Q: The target is the Type II toxin-antitoxin system HigB family toxin from Acidobacteriota, and the binder is a 92-residue minibinder. The structures and binding outcomes discussed here are all computed from modelled complexes, not measured.
Target sequence: MRIISRKAFRMFSERHPESGPALDDFYGKIKRCSPSNMAEFRQTFPSADSVGDCIVFNVGGNKYRVIVHLDYEVQTMWIRFVLAHAEYDRERWKDDC
Starting binder: QSESYRIMREFYRRLKEEKITELEDAFDLFIEILEKSGFKIDEKLREMLKEIRDELDKEPLSIKDDDDSAADDYYYVFQTLMHIVLREREKQ

Predicted starting complex, target first:
Amino acid sequence: MRIISRKAFRMFSERHPESGPALDDFYGKIKRCSPSNMAEFRQTFPSADSVGDCIVFNVGGNKYRVIVHLDYEVQTMWIRFVLAHAEYDRERWKDDC
Amino acid sequence: QSESYRIMREFYRRLKEEKITELEDAFDLFIEILEKSGFKIDEKLREMLKEIRDELDKEPLSIKDDDDSAADDYYYVFQTLMHIVLREREKQ
Repeated sequence: MRIISRKAFRMFSERHPESGPALDDFYGKIKRCSPSNMAEFRQTFPSADSVGDCIVFNVGGNKYRVIVHLDYEVQTMWIRFVLAHAEYDRERWKDDC
Repeated sequence: QSESYRIMREFYRRLKEEKITELEDAFDLFIEILEKSGFKIDEKLREMLKEIRDELDKEPLSIKDDDDSAADDYYYVFQTLMHIVLREREKQ
């Protein structure tokens, strides 16, 4: 699945250097999978959660959240937010889902 | 589908179709799409968006691992501007 864009992960890891390995692992896993629906996606990402039109992933255990839009037809993940736990709790990201 | 997702998908599609590589052209396109979608982009907001755009693009850390690095870099920059536009609309 294509990710638009990896720059979101790189810019976040500049602010949170310890996040680099976890985000790189997530990036690699997404690039290697081609799920047709959410049920197939959860086989690889059991903790993936649907909130409106967004999908939320836990990355690095409970430390980071990646909030995306998935387009299964064109196999594309659109990155909306990359947040640390405290940012996730206070950000109004749900308003855009 | 969310409004901002539709706007950002259209923005990315047009960047690639029209082969836009210059930041000012990307910004003009972004404003065009927003205004056609019913957003009111006054001069104060436009200038704030330009300042943040320049900050985000000033020190690019792109590694060209993927095909369309310019469009991918601009997607990140303008997704951030889109969040600001949404928050500013709430104040109106």
Take Y5->M first. Y5 is on the binder's helix 1, against the target's H69 and W78. What does methionine do there?

A: The mutant ranks higher than the parent and becomes the new parent. M5 still lies against H69 and W78, and now reaches the target's R80 too. A plausible reason is that a long, flexible, nonpolar chain covers this patch without needing an aromatic ring.

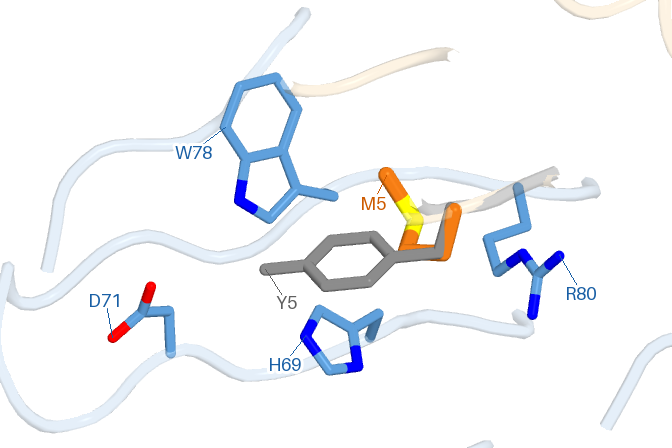
Close-up of Y5->M, with the old side chain in gray, the new one in orange and the target's H69, D71, W78 and R80 in blue. These views use one predicted model apiece and draw its polar contacts as dashes; the discussion ignores those that don't recur across predictions.

Q: With M5 in place, consider H83->N on helix 4. H83 rests against the target's F81. Does a smaller polar side chain change anything?

A: Hardly: the mutant ranks level with the parent, which stays as it was. N83 still touches F81, so the contact seems to tolerate losing the histidine ring.

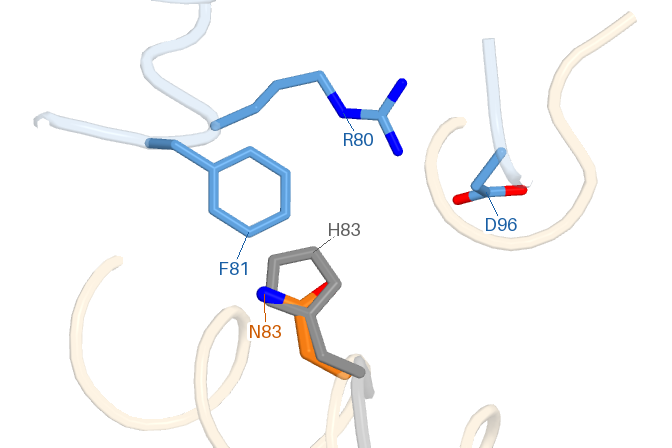
Close-up of H83->N beside the target's R80, F81 and D96.

Q: Now a pair on helix 4, D73->Q with L86->R. D73 forms a salt bridge with the target's K7, and L86 packs against the target's D96. Glutamine gives up a charge, while arginine brings one. How do they fare together?

A: The modelled interface deteriorates badly, and the parent is kept. Q73 still touches K7 but has no salt bridge. R86 gains one with D96, plus a hydrogen bond to the backbone of the target's D95. Meanwhile, S2 and S4 at the other end of the binder lose hydrogen bonds to the target's D53, R80 and D96. The new charge pairing evidently doesn't compensate, but the contacts can't say which mutation does the harm.

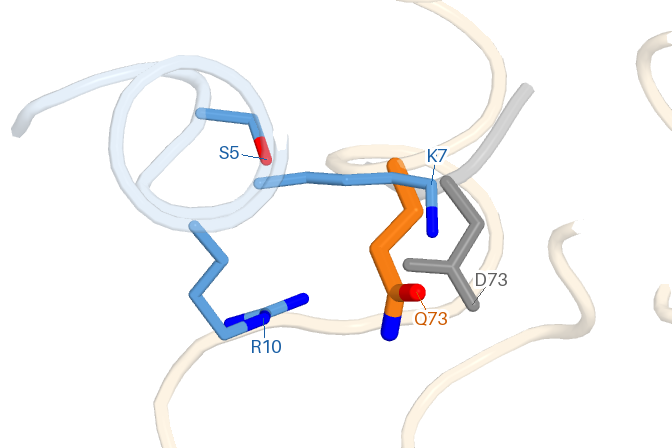
Close-up of D73->Q near the target's S5, K7 and R10.

Q: Three at once: P60->Y on helix 3, with D72->N and Q79->W on helix 4. P60 has no steady contact. D72 packs on the target's S5 and hydrogen-bonds to it through its backbone, and Q79 lies against R80. What do these larger or uncharged side chains do?

A: This mutant is predicted to bind far more weakly, so the parent stays. The model can't place the altered binder reliably, which leaves no new contacts to interpret. Two of the mutations bring in bulky aromatic rings, and crowding is one possible cause, but the three can't be separated.

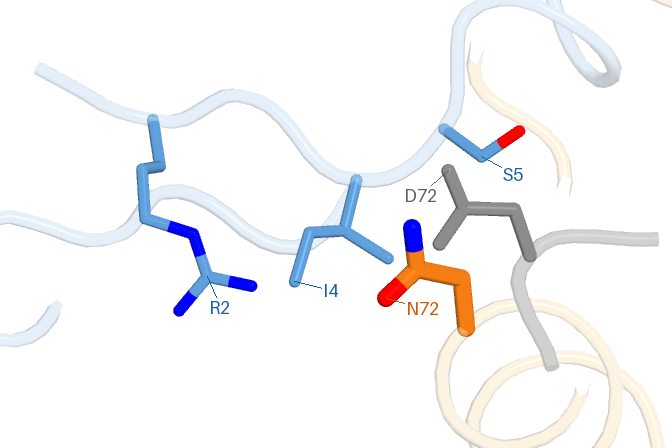
Close-up of D72->N near the target's R2, I4 and S5.

Q: Next is R9->I on helix 1, together with E59->R on helix 3. R9 pairs with the target's D71 and packs on W78, while E59 packs on M11. One mutation removes a charge and the other reverses one. Which way does the balance go?

A: The pair is predicted to improve binding, and both mutations carry forward. I9 gives up the salt bridge but keeps its packing on W78, a nonpolar match that may suit the site. R59 shows no steady contact in this model. Elsewhere, Q1 now packs on the target's H69 and I63 on R10, though D73 loses its salt bridge with K7. Credit belongs to the pair, not to either mutation alone.

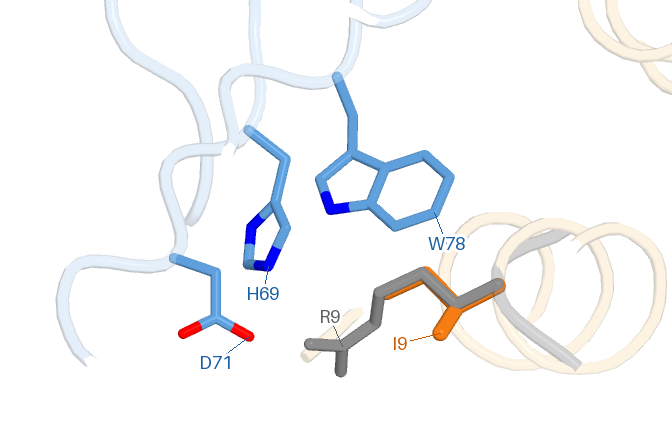
Close-up of R9->I near the target's H69, D71 and W78.

Q: From that parent, try D72->L, Q79->M and L86->S, all on helix 4. D72 now has a salt bridge with the target's R2 as well as its contacts with S5. Q79 sits loosely by I79 and R80, and L86 packs on D96. What happens when two polar positions turn nonpolar and a nonpolar one turns polar?

A: The mutant ranks far lower, and the parent is unchanged. Again the model gives no dependable placement, so individual contacts can't be compared. Leucine cannot form the salt bridge that D72 had with R2, which may contribute, but the other two mutations could matter as much.

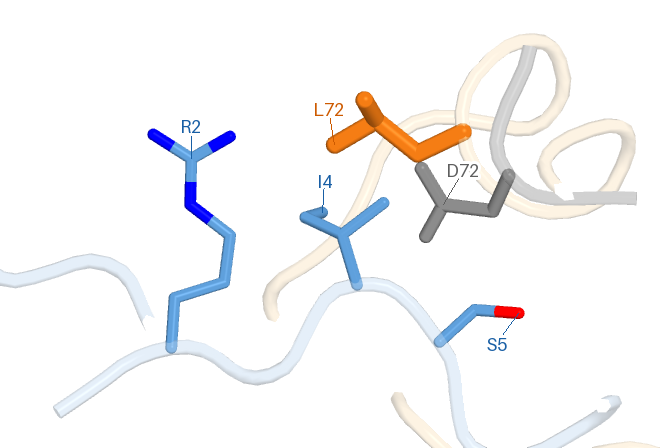
Close-up of D72->L near the target's R2, I4 and S5.

Q: What about P60->V on helix 3, D67->E in the following loop and E90->R on helix 4? P60 only grazes the target's K7, and D67 has no steady contact. E90 pairs with R92 but lies near D95, which has the same charge.

A: The modelled interface improves, and all three mutations join the parent. R90 forms salt bridges with the target's D95 and D96, a better charge match for that acidic pair. V60 packs on K7 and M11, while E67 comes loosely near R6 and Y27. The neighbouring I63 also gains contacts with K7, M11 and E14. The charge reversal is an appealing explanation, but the gain belongs to the trio.

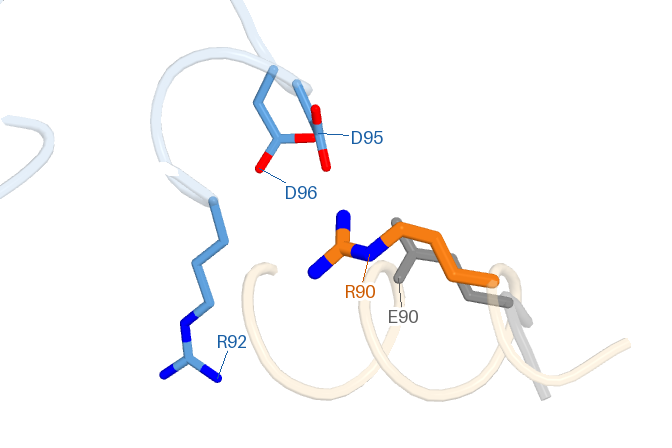
Close-up of E90->R beside the target's R92, D95 and D96.

Q: Now M5->I on helix 1, with D73->E and Y76->Q on helix 4. M5 covers the target's H69, W78 and R80, D73 pairs with K7, and Y76 packs on K7, A8 and M11. Are these substitutes close enough?

A: They are computed to be unfavorable, and the parent stays. I5 keeps all three of its contacts. E73 touches K7 without a salt bridge, and Q76 gains a hydrogen bond to S5 but no longer reaches M11. The backbone hydrogen bond from D72 to S5 disappears as well. Losing the tyrosine's broad aromatic surface is a reasonable suspect, though not an isolated one.

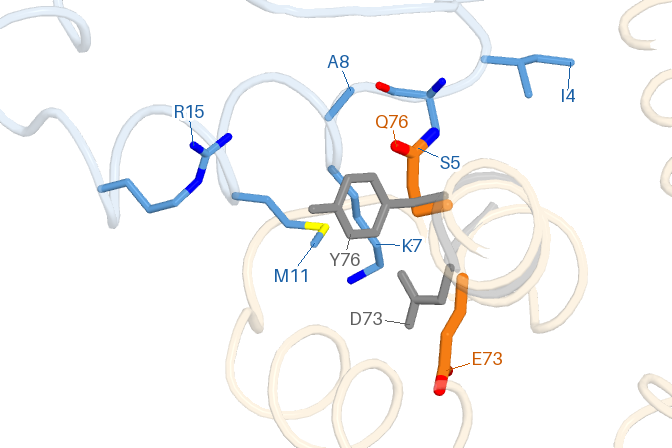
Close-up of Y76->Q and D73->E near the target's S5, K7, A8 and M11.

Q: A single mutation at the binder's first residue, Q1->S. Q1 packs on the target's H69 and hydrogen-bonds to it. Is that contact important?

A: Apparently not very: the ranking is about the same, and Q1 stays. S1 leaves H69 and sits loosely near D53, while S2 loses its backbone hydrogen bond to D53. The prediction seems insensitive to these polar contacts at the chain's end.

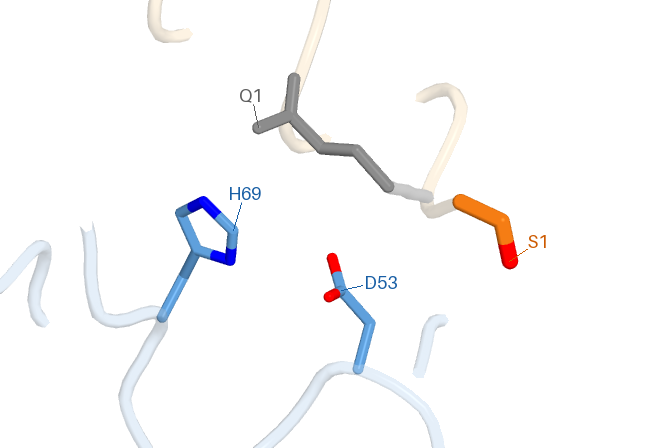
Close-up of Q1->S near the target's D53 and H69.

Q: On helix 4, D73->N comes with R90->K. D73 pairs with the target's K7, and R90 with D95 and D96. One mutation removes a charge, the other keeps it.

A: No clear change is predicted, and the parent remains. N73 is only loosely near K7. K90 keeps a salt bridge with D95 but loses the one with D96, and it lies near the like-charged R92. Keeping a positive charge at 90 may be enough to hold the acidic patch.

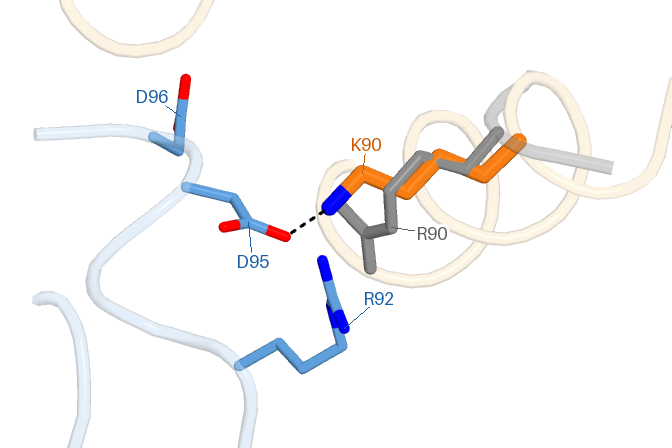
Close-up of R90->K beside the target's R92, D95 and D96.

Q: Then R59->L on helix 3. In the current parent, R59 packs on the target's M11 but sits close to R15, which is also positive. Does a nonpolar side chain help?

A: It makes little difference, so R59 is kept. L59 still packs on M11 and removes the like-charge proximity to R15. Contact with M11 evidently doesn't depend on the arginine's charge.

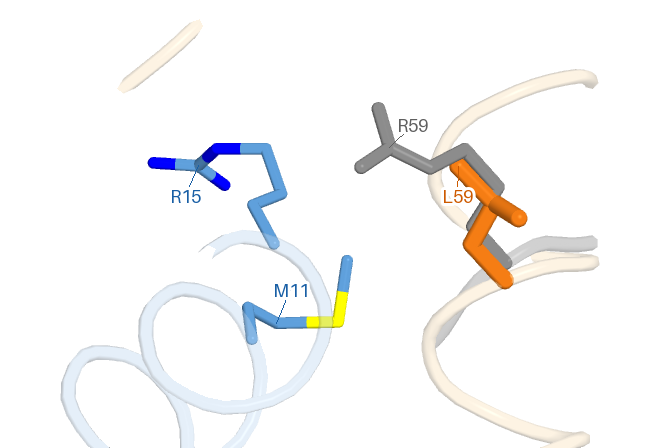
Close-up of R59->L near the target's M11 and R15.

Q: In the loop before helix 4, D68->Q replaces an acid that pairs with the target's K7. Is the salt bridge needed?

A: The mutant ranks on a par with the parent, which carries on. Q68 hydrogen-bonds to the backbone of the target's R6 instead. One polar contact may stand in for the other.

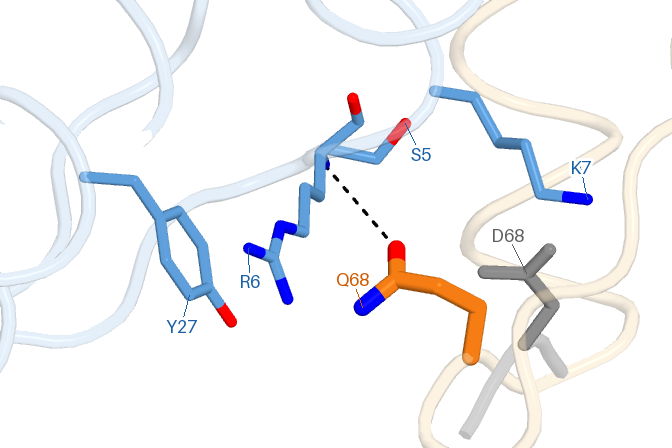
Close-up of D68->Q near the target's S5, R6, K7 and Y27.

Q: Next, D73->E, Y75->L and R90->M, all on helix 4. D73 pairs with the target's K7, and R90 with D95 and D96. Y75 packs on I4 and W78 and hydrogen-bonds to the backbone of I79.

A: Together they are predicted to impair binding severely, and none is adopted. L75 keeps its packing but cannot make the tyrosine's hydrogen bond. M90 touches D95 without any salt bridge, and E73 loses steady contact with K7. The lost polar contacts fit the decline, but their separate shares are unknown.

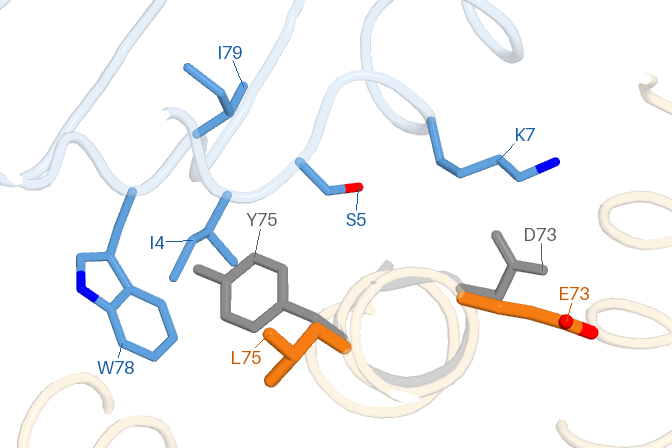
Close-up of Y75->L and D73->E near the target's I4, K7, W78 and I79.

Q: S37->A is on helix 2, where S37 has no steady contact with the target. Does it matter?

A: The result is essentially neutral, and the parent stands. A37 makes no steady contact either, so a small swap away from the interface has little to disturb.

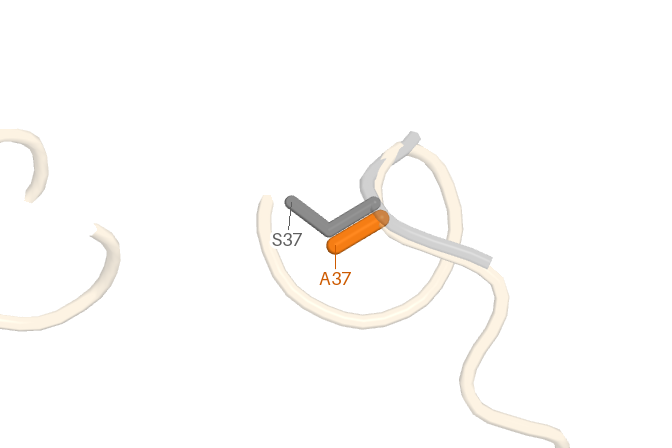
Close-up of S37->A, with no target residue close enough to be drawn.

Q: S2->V, near the start of the chain, looks more exposed to risk. S2 hydrogen-bonds to the target's R80 and to the backbone of D96, and its own backbone bonds to D53. What if the side chain can't hydrogen-bond?

A: The ranking barely moves, and S2 is retained. V2 packs on D53, D96 and C97 instead. That packing may offset the lost hydrogen bonds.

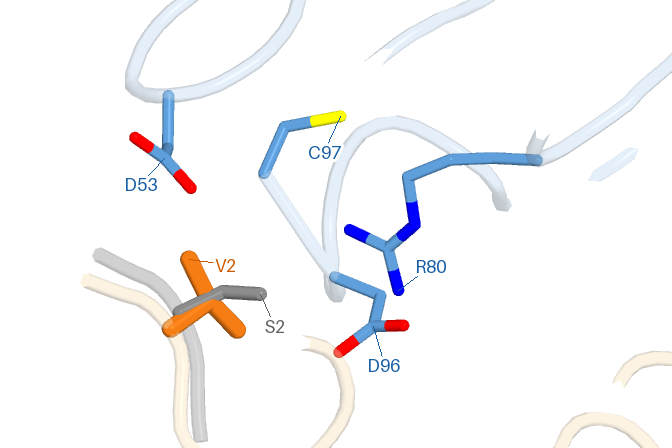
Close-up of S2->V near the target's D53, R80, D96 and C97.

Q: Now S4->E on helix 1, R59->Y on helix 3 and D72->S on helix 4. S4 hydrogen-bonds to the target's R80. R59 packs on M11, and D72 contacts S5 through packing and a backbone hydrogen bond.

A: This mutant is predicted to bind more weakly, so the parent is kept. E4 forms a salt bridge with R80 but also sits near D96, which shares its negative charge. Y59 packs on M11 and E14, and S72 keeps only the backbone hydrogen bond. H83 and L86 lose contacts too. The mixed charge surroundings of E4 may count against it, but three mutations are entangled here.

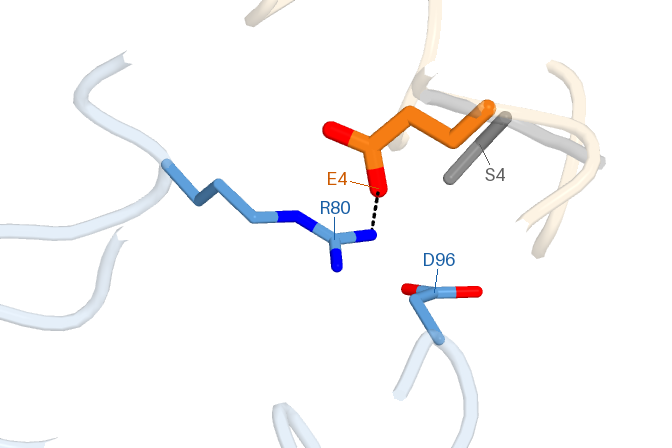
Close-up of S4->E near the target's R80 and D96.

Q: Y12->D on helix 1 comes with I63->M and D68->S in the loops. Y12 packs on the target's I4 and W78. I63 packs on R10, M11 and E14 and makes a backbone hydrogen bond to K7, with which D68 pairs.

A: The trio ranks far lower and is dropped. D12 loses I4 and keeps only W78. M63 holds its packing but not the backbone hydrogen bond, and S68 is merely near K7. A small charged side chain is a poor replacement for an aromatic one over nonpolar I4, which probably contributes.

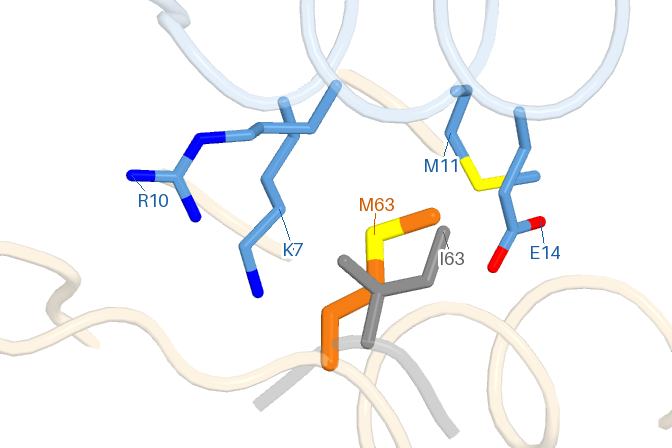
Close-up of I63->M near the target's K7, R10, M11 and E14.

Q: And Y12->R, paired with R59->K on helix 3? Y12 packs on I4 and W78, and R59 on M11.

A: The modelled interface deteriorates, and the parent is retained. R12 still packs on I4 and W78, but its positive charge lies close to the target's R2. K59 has only a loose contact with M11, and I63 no longer packs on E14. Repulsion at R2 is a likely factor, though the pair leaves it unproven.

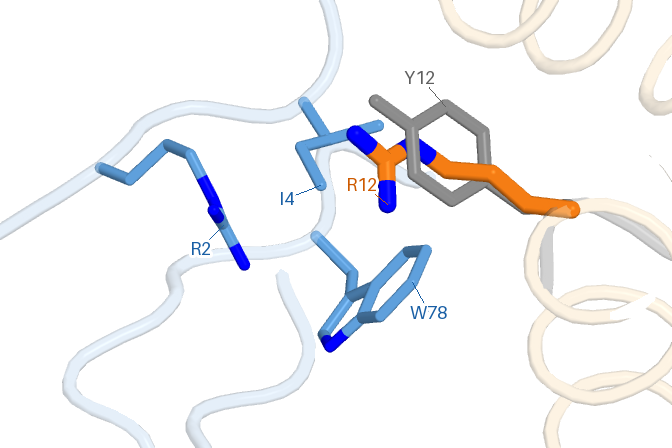
Close-up of Y12->R near the target's R2, I4 and W78.

Q: Which design is the overall best, then?

A: It is the parent carrying Y5->M, R9->I, E59->R, P60->V, D67->E and E90->R. It ranks far higher than the starting design, and its modelled interface is confident.
Best design: QSESMRIMIEFYRRLKEEKITELEDAFDLFIEILEKSGFKIDEKLREMLKEIRDELDKRVLSIKDDEDSAADDYYYVFQTLMHIVLRERRKQ

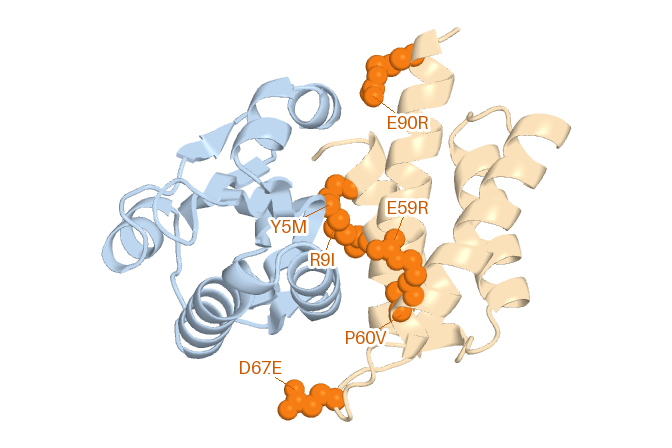
The whole final complex, with the target in pale blue, the binder in pale orange and the changed side chains as orange spheres.

Q: So what does this target want from a binder?

A: On helix 1, the predictions favor a largely nonpolar face over I4, H69 and W78: M5, I9 and Y12. M5 has the clearest support, since it was tested alone. At 12, both charged replacements came in losing combinations, so an aromatic residue looks safest, and positive charge near R2 is best avoided.

On helix 4, Y75 and Y76 cover I4, W78, K7, A8 and M11, and replacing either coincided with a decline. D72 sits by S5 and R2, and every mutant that changed it ranked lower, always alongside other mutations. Keeping Q79 and L86 is also prudent on the same limited evidence. Position 90 should be positive to face D95 and D96: arginine and lysine both serve, while methionine appeared in a much weaker combination.

Between helices 3 and 4, V60 and I63 supply nonpolar contact around K7 and M11, with acidic D65 and D68 near R10 and K7. Glutamine is tolerated at 68, so that salt bridge isn't essential.

Positions 1, 2, 37 and 83 each accept the one replacement tried, and 59 accepts leucine. At 73, asparagine alongside R90->K is neutral, so its pairing with K7 seems helpful at most. The broader caution is that a new salt bridge doesn't guarantee a better design: R86 and E4 each gained one in mutants that ranked lower.